What does the ParE1 toxin from Flavobacterium sp. J372 ask of a nanobody?

The nanobody here covers a surface made of two parts: the exposed edge of the toxin's first strand, with backbone free for hydrogen bonding, and the neighbouring helices, which offer acidic side chains, a few aromatic rings and some greasy patches. The target is the toxin ParE1, possibly a single domain of it. All the structures and binding outcomes below are computed predictions; none has been measured.

Target, ParE1: MQYIISEKATEDLEQIWQYTYLQWSEHQADKYYSLLIQKIELIAQNAAIGRRMDDIKEGYRYLTVGSHIIFYKNSEDEAVTIIRILHQRMDIPNRLKDG

Starting nanobody: EVQLVESGGGLVQPGGSLRLSCAASGRSIRFFSTAWFRQAPGQEREFVAGINLVGGSTLYADSVRGRFTNSRDNSKNTLYLQMNSLRAEDTAVYYCAAMHRGTKNGAFDEENVNYWGQGTLVTVSS

Predicted starting complex, target first:
């Protein structure tokens, strides 16, 4: 199975890692990053694991991890695309219009 | 942007060993899938070895499996390719690559590479 982490989602991961590093430690940043990557692995194995959100963005699904939400969609080649990884308190509909 | 610079290429006899390095800068490689490709004279560029970001699996082309070891050190922002038991057909320019896309079951496709290094020449000749 193929997977794609979009440029915006890569930037989201970088920002989450950096924020966690500054607020706590490198150890905590690595630990939380690993948790996010583990959940992306689960999504790539079974894209149906997240909840549908067609009423906001057709074809998208989401999975909550800690204080963040992973937004993703299926592609026709059986690839999974990670669109964004946003904090649960962000303006989700507005942030998803960019990607 | 990610800048990638390969080093460690050179002339070696069949059966010999070389260790290639790829120093990355600009962004951390921990956030990308990474790979080595190579291109022999008159041939298309081909996948050699890769590390998926998701799942962390290491993939090898059949032609190098058991002889090459791919690794990376996130703290040094550097990729490595240890090449042992080198053969004449390993002669090529070796390229370091970083990408957003990965695969659990096959080789990486060069068309999906987002960032390329400039290459380092490996010549295996008696």
């Amino acid at each position: 199975m193929q997977y794609i982490i979009s440029e915006k989602a890569t930037e989201d991961l970088e920002q989450i890692w950096q924020y966690t590093y500054l607020q706590w430690s490198e150890h905590q940043a690595d630990k939380y990053y690993s948790l996010l990557i583990q959940k992306i692995e689960l999504i790539a194995q079974n894209a149906a694991i997240g909840r549908r959100m067609d009423d906001i963005k057709e074809g998208y699904r989401y999975l909550t991890v800690g204080s963040h939400i992973i937004f993703y969609k299926n592609s026709e080649d059986e690839a999974v695309t990670i669109i964004r990884i946003l904090h649960q308190r962000m303006d989700i509909p507005n942030r998803l219009k960019d990607g | 942007e990610v800048q990638l610079v390969e080093s460690g290429g050179g002339l070696v006899q069949p059966g010999g060993s070389l260790r290639l390095s790829c120093a990355a800068s600009g962004r951390s490689i921990r956030f990308f899938s990474t790979a080595w490709f190579r291109q022999a004279p008159g041939q298309e560029r081909e996948f050699v070895a890769g590390i998926n970001l998701v799942g962390g699996s290491t993939l090898y082309a059949d032609s190098v499996r058991g002889r090459f070891t791919n690794s990376r050190d996130n703290s040094k922002n550097t990729l490595y390719l240890q090449m042992n038991s080198l053969r004449a057909e390993d002669t090529a320019v070796y390229y370091c690559a970083a990408m957003h896309r990965g695969t659990k079951n096959g080789a990486f496709d060069e068309e999906n590479v987002n960032y390329w290094g400039q290459g380092t020449l490996v010549t295996v000749s008696s």

Numbering simply counts along each chain, so it is not a standard antibody scheme. Each design below is built on the reference, meaning the best design so far, and is compared with it.

The first design carries Arg27Leu and Val54Leu, and its predicted affinity falls a long way. In the reference, the binder's Arg27 (CDR1) forms salt bridges with the target's Glu7 and Glu14, while Val54 (CDR2) packs on Tyr3, Ile40 and Glu41 and makes a backbone hydrogen bond to Tyr3. The model finds no reliable placement for the new side chains. Leu27 has no charge to offer two acids, which probably hurts, but the pair doesn't show how much each mutation contributes. The reference stays.

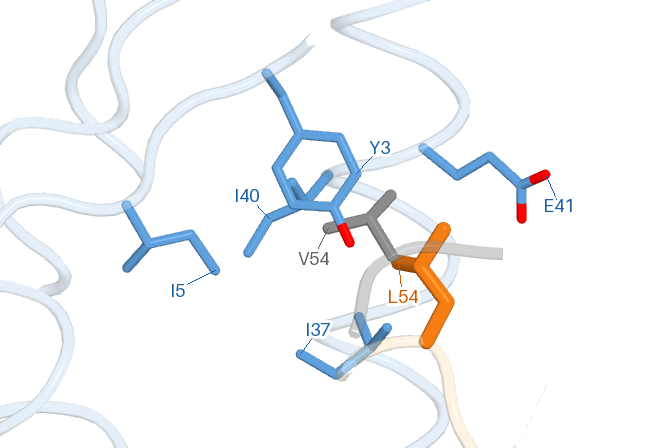
Close-up of Val54Leu, with the old side chain in gray, the new one in orange and target residues Tyr3, Ile5, Ile37, Ile40 and Glu41 in blue. Dashes in these pictures mark polar contacts in a single prediction; the text follows the consensus of the predictions, so the two can differ.

Next come Arg27Pro and Gly102Arg, together predicted to be strongly deleterious. Arg27 again gives up its salt bridges to Glu7 and Glu14. Gly102 sits in CDR3, where its backbone hydrogen-bonds with the backbone of the target's Tyr3. The new contacts can't be read with confidence. A bulky Arg where there was no side chain may disturb that close backbone pairing, though the two effects aren't separated. The reference is unchanged.

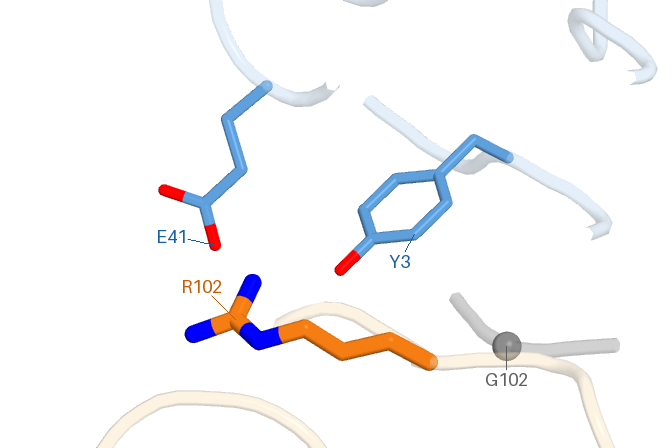
Close-up of Gly102Arg, with target residues Tyr3 and Glu41 drawn.

The third design combines Phe31Gln and Gly55Asn, and the predicted effect is heavily negative. Phe31 (CDR1) packs on the target's Leu13, Glu14, Trp17 and Tyr33, whereas Gly55 (CDR2) only grazes Glu41. No dependable pose emerges for either replacement. Gln is polar and lacks a ring, so it probably suits this largely aromatic and greasy pocket poorly. The reference carries on as before.

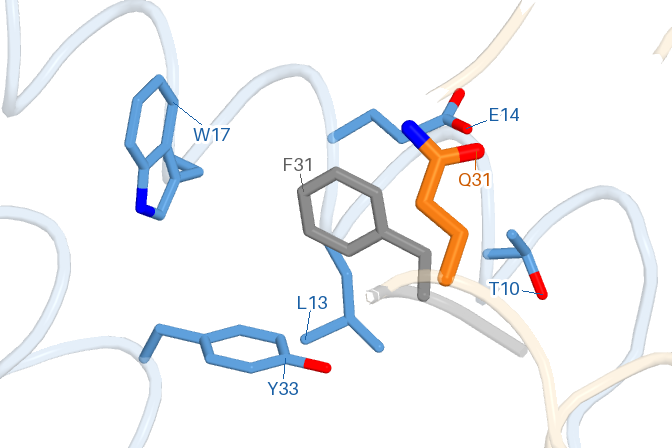
Close-up of Phe31Gln laid onto the earlier design's pose, with target residues Thr10, Leu13, Glu14, Trp17 and Tyr33 drawn.

Ser33Tyr is tried alone, and computed binding goes down sharply. Ser33 is a small CDR1 residue that hydrogen-bonds to the target's Tyr3. Where Tyr33 would settle is unclear from the model. The likeliest problem is size: a large ring replaces a very small side chain. The reference holds.

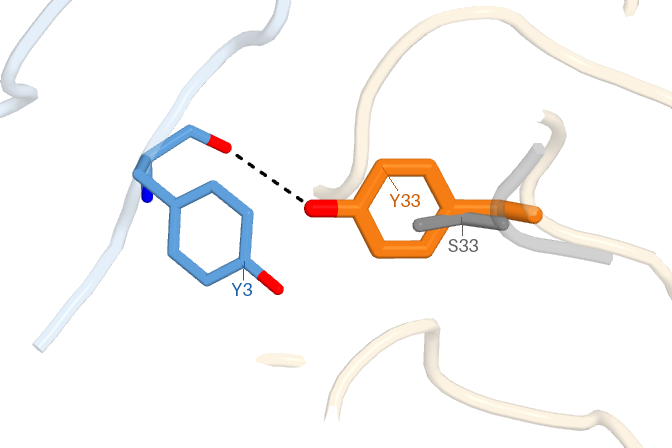
Close-up of Ser33Tyr, with target residue Tyr3 drawn.

Phe31Leu, also a single mutation, is expected to be a much weaker binder. It asks whether any greasy side chain will do against Leu13, Glu14, Trp17 and Tyr33. Leu is still apolar, yet its pose can't be trusted. Since only this residue changes, the drop belongs to it, and the missing aromatic ring is a reasonable explanation. Phe31 remains in the reference.

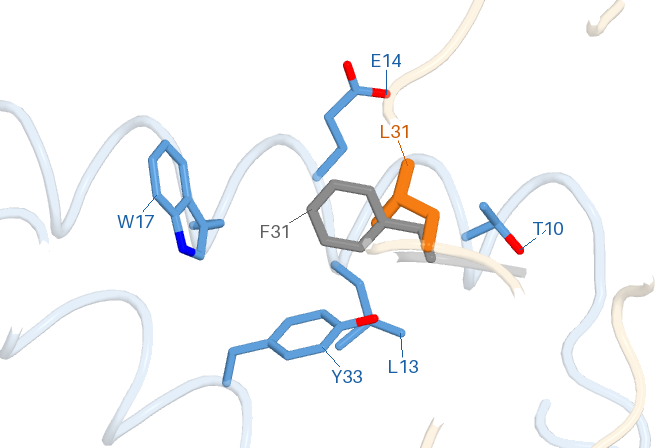
Close-up of Phe31Leu, with target residues Thr10, Leu13, Glu14, Trp17 and Tyr33 drawn.

Now three CDR3 mutations arrive together: Arg101Tyr, Thr103Leu and Asn105Asp. Predicted affinity rises, and this design becomes the reference. Arg101 had a hydrogen bond to Gln2, packing on Ile4 and a salt bridge with Asp77; Tyr101 packs on Met1 and Ile4 instead. Leu103 packs on Met1, where Thr103 only brushed Tyr3, and residue 105 has no lasting target contact either way. Elsewhere, Leu53 now packs on Tyr3, Val54 packs on Tyr33, and Gly102 adds a backbone pairing with Gln2, while Ser33, Leu53 and Val54 lose their hydrogen bonds to Tyr3. More apolar contact may outweigh those losses, but the credit can't be divided.

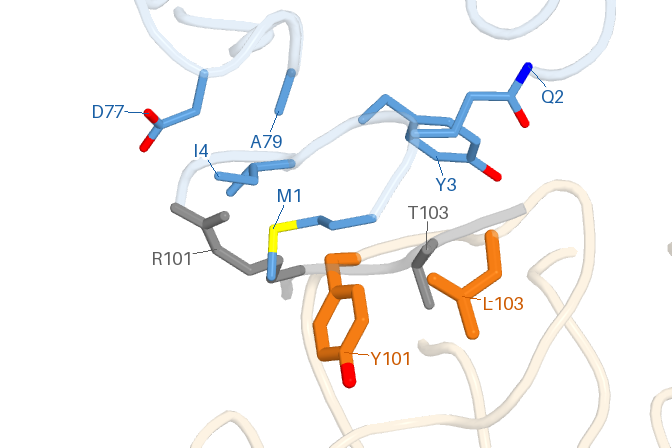
Close-up of Arg101Tyr and Thr103Leu, with target residues Met1, Gln2, Tyr3, Ile4, Asp77 and Ala79 drawn.

Leu53Val, on its own, is predicted to be strongly deleterious. Leu53 (CDR2) packs on the target's Tyr3, Ile5 and Ile37. Val53 merely skims Tyr3, Tyr33 and Ile37. Val54 also stops packing on Tyr33, and Lys104 loses its backbone hydrogen bond to Gln2. The shorter side chain probably fills the greasy spot less well. Leu53 stays in the reference.

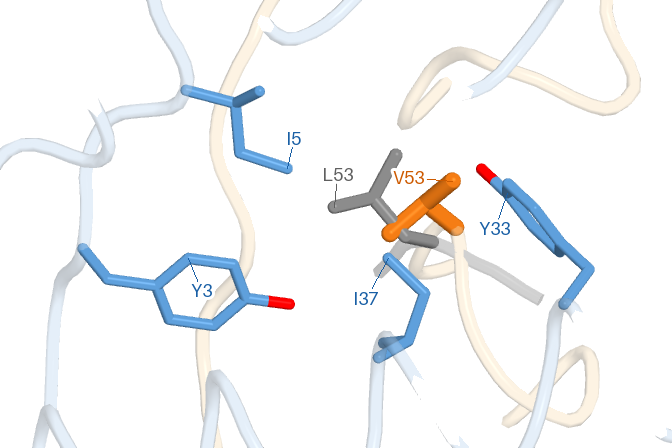
Close-up of Leu53Val, with target residues Tyr3, Ile5, Tyr33 and Ile37 drawn.

With Phe32Lys and Gly102Val, computed binding drops steeply. Phe32 (CDR1) has only light contact with Thr10 and Glu14, but Gly102 pairs through its backbone with both Gln2 and Tyr3. Neither new residue gets a trustworthy position. A side chain at 102 may again interfere with the backbone pairing, although Phe32Lys could share the blame. The reference is kept.

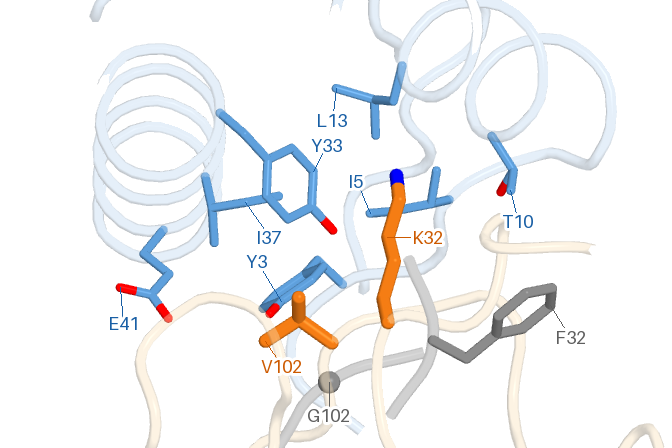
Close-up of Gly102Val and Phe32Lys laid onto the earlier design's pose, with target residues Tyr3, Ile5, Thr10, Leu13, Tyr33, Ile37 and Glu41 drawn.

Arg27Tyr, Arg30Val and Leu53Trp make up the next design, expected to be a far weaker binder. Arg27 holds Glu7 and Glu14. Arg30, also in CDR1, packs on Trp17, forms salt bridges with Glu26 and Asp30, and makes a backbone hydrogen bond to Tyr33. The replacements have no clear pose. Two positive charges disappear from an acidic surface, which likely matters; whether Trp53 helps or harms stays hidden. The reference doesn't move.

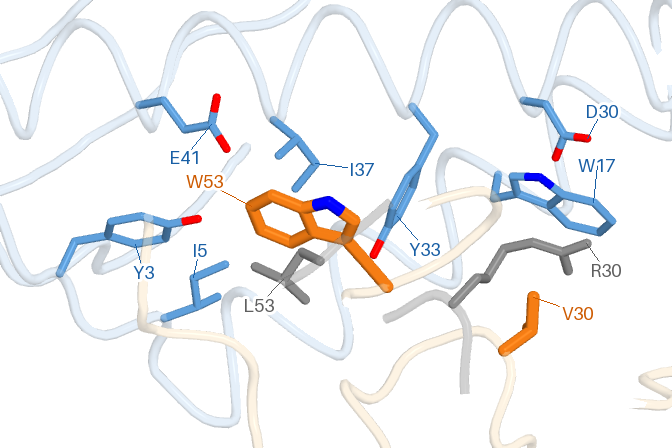
Close-up of Leu53Trp and Arg30Val, with target residues Tyr3, Ile5, Trp17, Asp30, Tyr33, Ile37 and Glu41 drawn.

Arg27Tyr returns alongside Leu53Ala and His100Tyr, and the predicted effect is again strongly negative. His100 (CDR3) packs on and hydrogen-bonds to Glu7 and Thr10, and its backbone pairs with that of Ile5. None of the three new side chains is placed reliably. The lost charge at 27 and the much smaller Ala at 53 are both plausible causes, and the effect of Tyr100 can't be isolated. The reference survives.

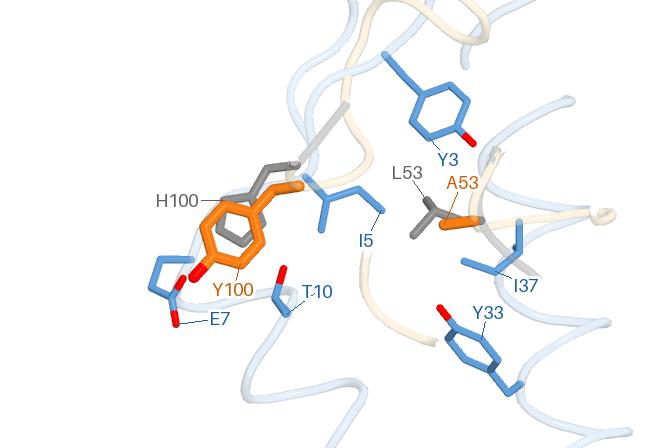
Close-up of His100Tyr and Leu53Ala laid onto the earlier design's pose, with target residues Tyr3, Ile5, Glu7, Thr10, Tyr33 and Ile37 drawn.

Arg27Ile puts position 27 to the test alone, and predicted affinity falls heavily. The side chain that bridged Glu7 and Glu14 is replaced by one with no charge, and the model can't place it convincingly. Here the loss does belong to position 27, and the missing positive charge is the simplest reading. Arg27 stays in the reference.

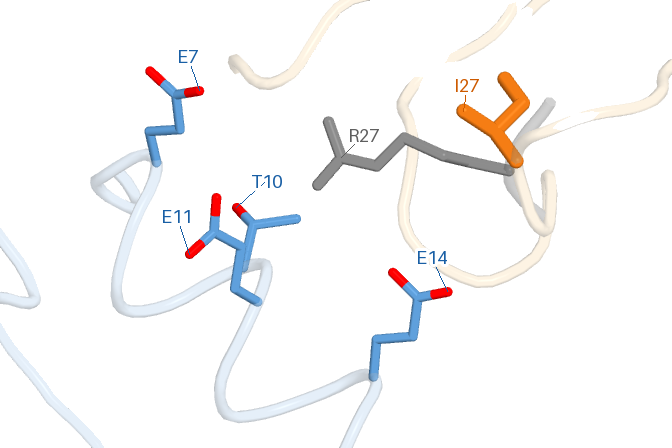
Close-up of Arg27Ile, with target residues Glu7, Thr10, Glu11 and Glu14 drawn.

Leu53Phe and Lys104Arg together are predicted to be beneficial, and they enter the reference. Phe53 packs on the same Tyr3, Ile5 and Ile37 as Leu53 did. Lys104 (CDR3) made a backbone hydrogen bond to Gln2; Arg104 pairs by backbone with Met1 and packs on Gln45. His100 gains a side-chain hydrogen bond to the backbone of Ile5. Tyr101 and Leu103 shift their packing from Met1 to Gln2, and Gly102 drops its pairing with Gln2. An aromatic ring beside Tyr3 may help, but neither mutation can claim the gain.

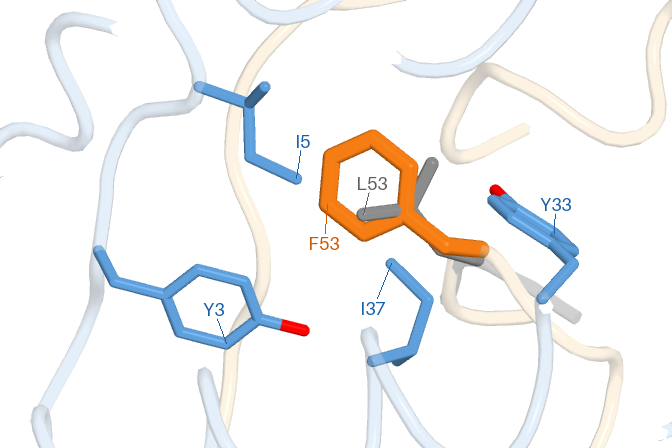
Close-up of Leu53Phe, with target residues Tyr3, Ile5, Tyr33 and Ile37 drawn.

Asn112Asp is predicted to be neutral. Residue 112, late in CDR3, has no lasting contact with the target before or after. The only change noted is that Arg104 packs on Met1 rather than Gln45. A residue away from the target would be expected to matter little. The reference keeps Asn112.

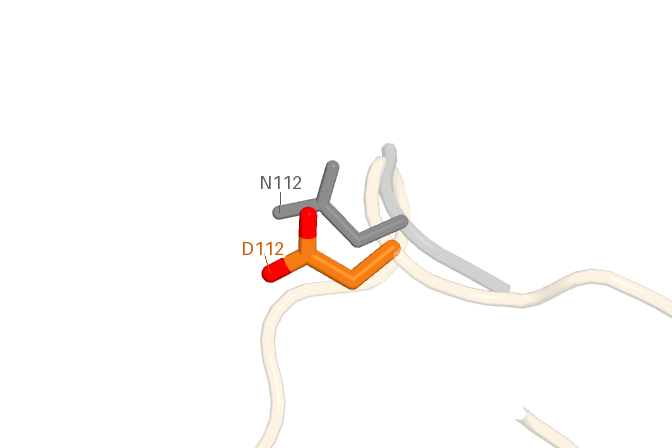
Close-up of Asn112Asp, with no target residue near enough to be drawn.

Phe32Ala, Phe53Ile and Val54Pro are combined next, and computed binding plunges. Phe32 barely reaches Thr10, Phe53 packs on Tyr3, Ile5 and Ile37, and Val54 packs on Tyr33. No replacement has a pose worth interpreting. Losing the ring at 53 and placing a rigid Pro at 54 could both hurt, but the set can't say which dominates. The reference remains.

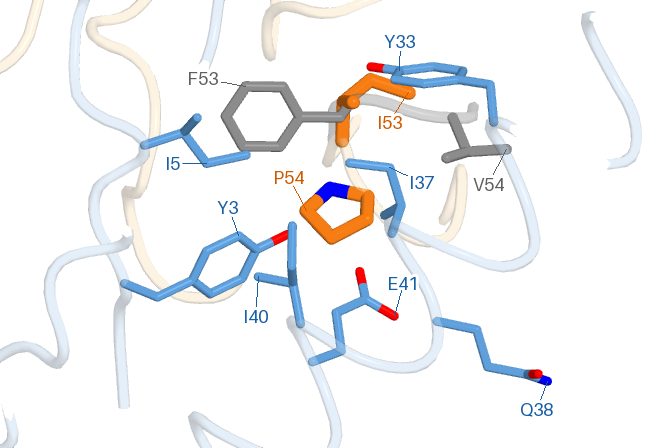
Close-up of Val54Pro and Phe53Ile laid onto the earlier design's pose, with target residues Tyr3, Ile5, Tyr33, Ile37, Gln38, Ile40 and Glu41 drawn.

The following design has Phe53Leu and His100Lys, and is expected to be a much weaker binder. Leu53 only skims Tyr33 and Ile37, and Lys100 keeps none of His100's contacts with Ile5, Glu7 and Thr10. Arg30 also loses its backbone hydrogen bond to Tyr33, Phe31 its packing on Leu13, and Tyr101 its packing on Gln2. Because Leu53 served in earlier references, the loss at 100 probably weighs more, though this isn't isolated. The reference is retained.

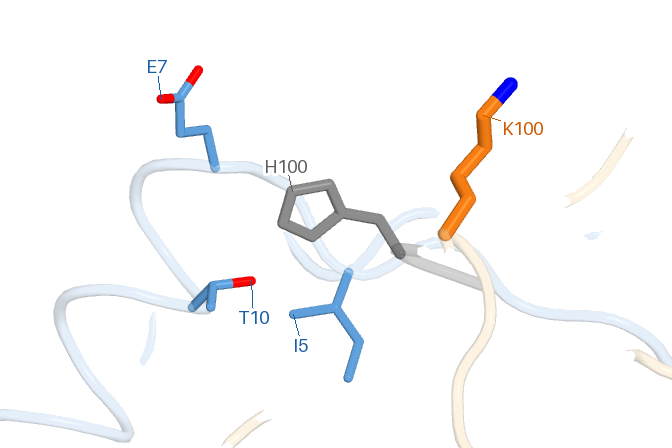
Close-up of His100Lys, with target residues Ile5, Glu7 and Thr10 drawn.

For Leu103Asn, a single mutation, the predicted effect is positive, and it joins the reference. Asn103 packs on Gln2 just as Leu103 did. Asn52 (CDR2) gains hydrogen bonds to Tyr3 and Glu41, while Arg104 stops packing on Gln45. A polar side chain may simply suit polar Gln2 better; why Asn52 changes is not clear from the contacts.

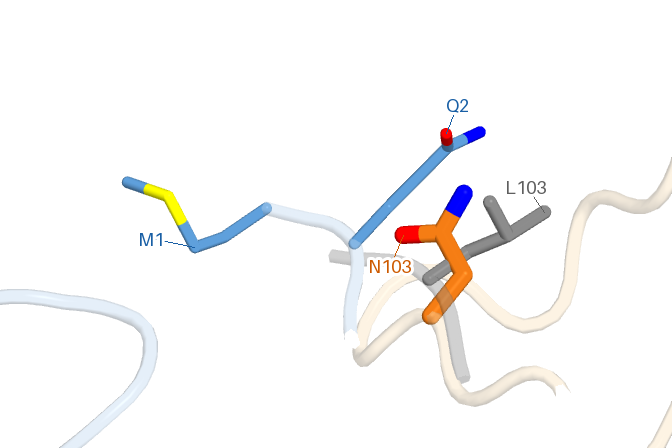
Close-up of Leu103Asn, with target residues Met1 and Gln2 drawn.

Phe31Asn, His100Arg and Tyr101Gln together send predicted affinity sharply down. Phe31 packs on Leu13, Glu14, Trp17 and Tyr33; His100 binds Ile5, Glu7 and Thr10; Tyr101 packs on Gln2 and Ile4 and hydrogen-bonds to Gln2. The model offers no firm replacement contacts. Polar Asn in the aromatic pocket is a likely cost, but the three aren't separable. The reference is untouched.

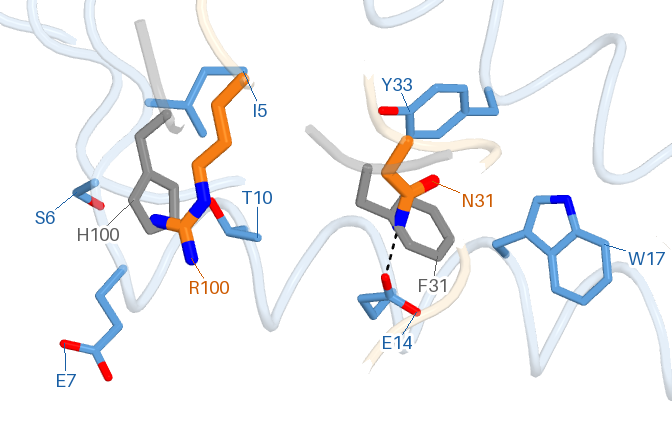
Close-up of His100Arg and Phe31Asn, with target residues Ile5, Ser6, Glu7, Thr10, Glu14, Trp17 and Tyr33 drawn.

Tyr101Arg, tested alone, is predicted to be deleterious, though less drastically than many designs above. Arg101 keeps the hydrogen bond to Gln2 and the packing on Ile4, and regains a salt bridge with Asp77. What it loses is packing on Gln2. By contact count it looks like a fair trade, so the contacts don't really explain the drop; perhaps the aromatic ring suits this spot better. Tyr101 stays.

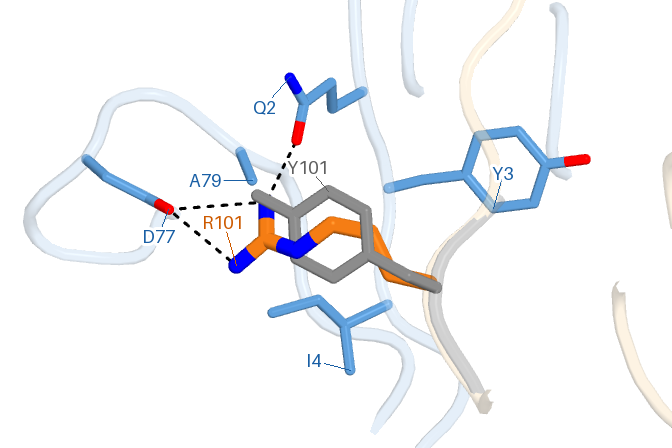
Close-up of Tyr101Arg, with target residues Gln2, Tyr3, Ile4, Asp77 and Ala79 drawn.

Phe31His comes with Asn103Gln, and computed binding goes down by a large margin. His31 still packs on Glu14, Trp17 and Tyr33 and adds a hydrogen bond to Tyr33, but it loses Leu13. Gln103 touches Met1, Gln2 and Tyr3 only lightly. Arg27 lets go of Glu7, Arg30 loses its backbone hydrogen bond to Tyr33, and Asn52 loses Tyr3. Ser57 gains hydrogen bonds to Glu41, and Arg104 pairs with Met1, evidently without compensating. The more polar ring at 31 may fit less well, though Gln103 may contribute. The reference stands.

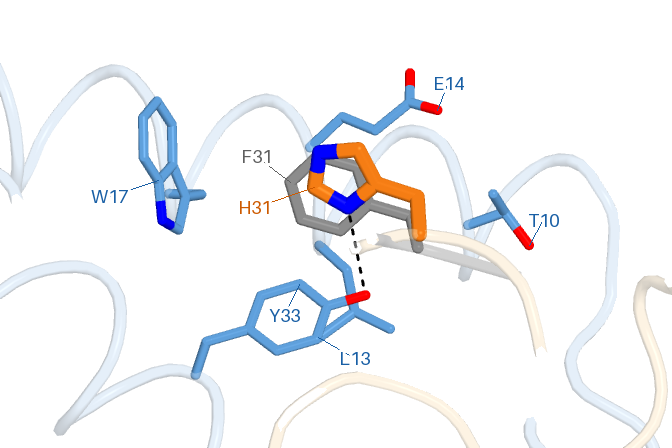
Close-up of Phe31His, with target residues Thr10, Leu13, Glu14, Trp17 and Tyr33 drawn.

The best design overall is therefore the one reached with Leu103Asn. It differs from the start by Leu53Phe, Arg101Tyr, Thr103Asn, Lys104Arg and Asn105Asp, and its predicted affinity is far higher.

Final nanobody: EVQLVESGGGLVQPGGSLRLSCAASGRSIRFFSTAWFRQAPGQEREFVAGINFVGGSTLYADSVRGRFTNSRDNSKNTLYLQMNSLRAEDTAVYYCAAMHYGNRDGAFDEENVNYWGQGTLVTVSS

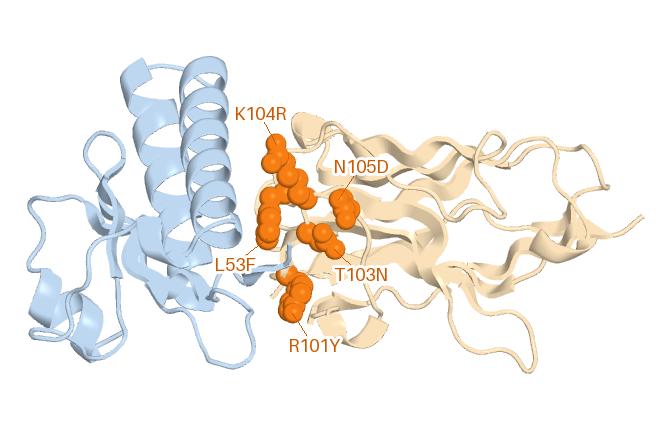
The whole final complex, with the target in pale blue, the binder in pale orange and the side chains that differ from the start as orange spheres.

So what does this target want? The predictions favor keeping a positive charge at 27, facing Glu7 and Glu14: every uncharged replacement there does badly, including Ile alone. Arg30 looks similar, facing Glu26 and Asp30, but it is only changed in company. Position 31 wants Phe against Leu13, Trp17 and Tyr33. Leu fails alone, and Gln, Asn and His fail in combinations. Position 33 favors a small residue over Tyr; its hydrogen bond to Tyr3 seems dispensable, since a better design loses it.

At 53, the predictions favor a large apolar side chain against Tyr3, Ile5 and Ile37. Val alone is too little, Phe appears in the best design, and Trp remains unresolved. In CDR3, His100 is worth keeping for Ile5, Glu7 and Thr10, though Tyr, Lys and Arg there were never tested alone. Gly102 probably needs to stay bare so its backbone can pair with Tyr3, with the same caveat. Tyr is preferred to Arg at 101, and Asn to Leu at 103, both beside Gln2. Arg104 comes with a gain but isn't proven to cause it, and position 112 looks free to vary. Above all, avoid removing charge at 27, trading away the ring at 31 or shrinking 53 to Val.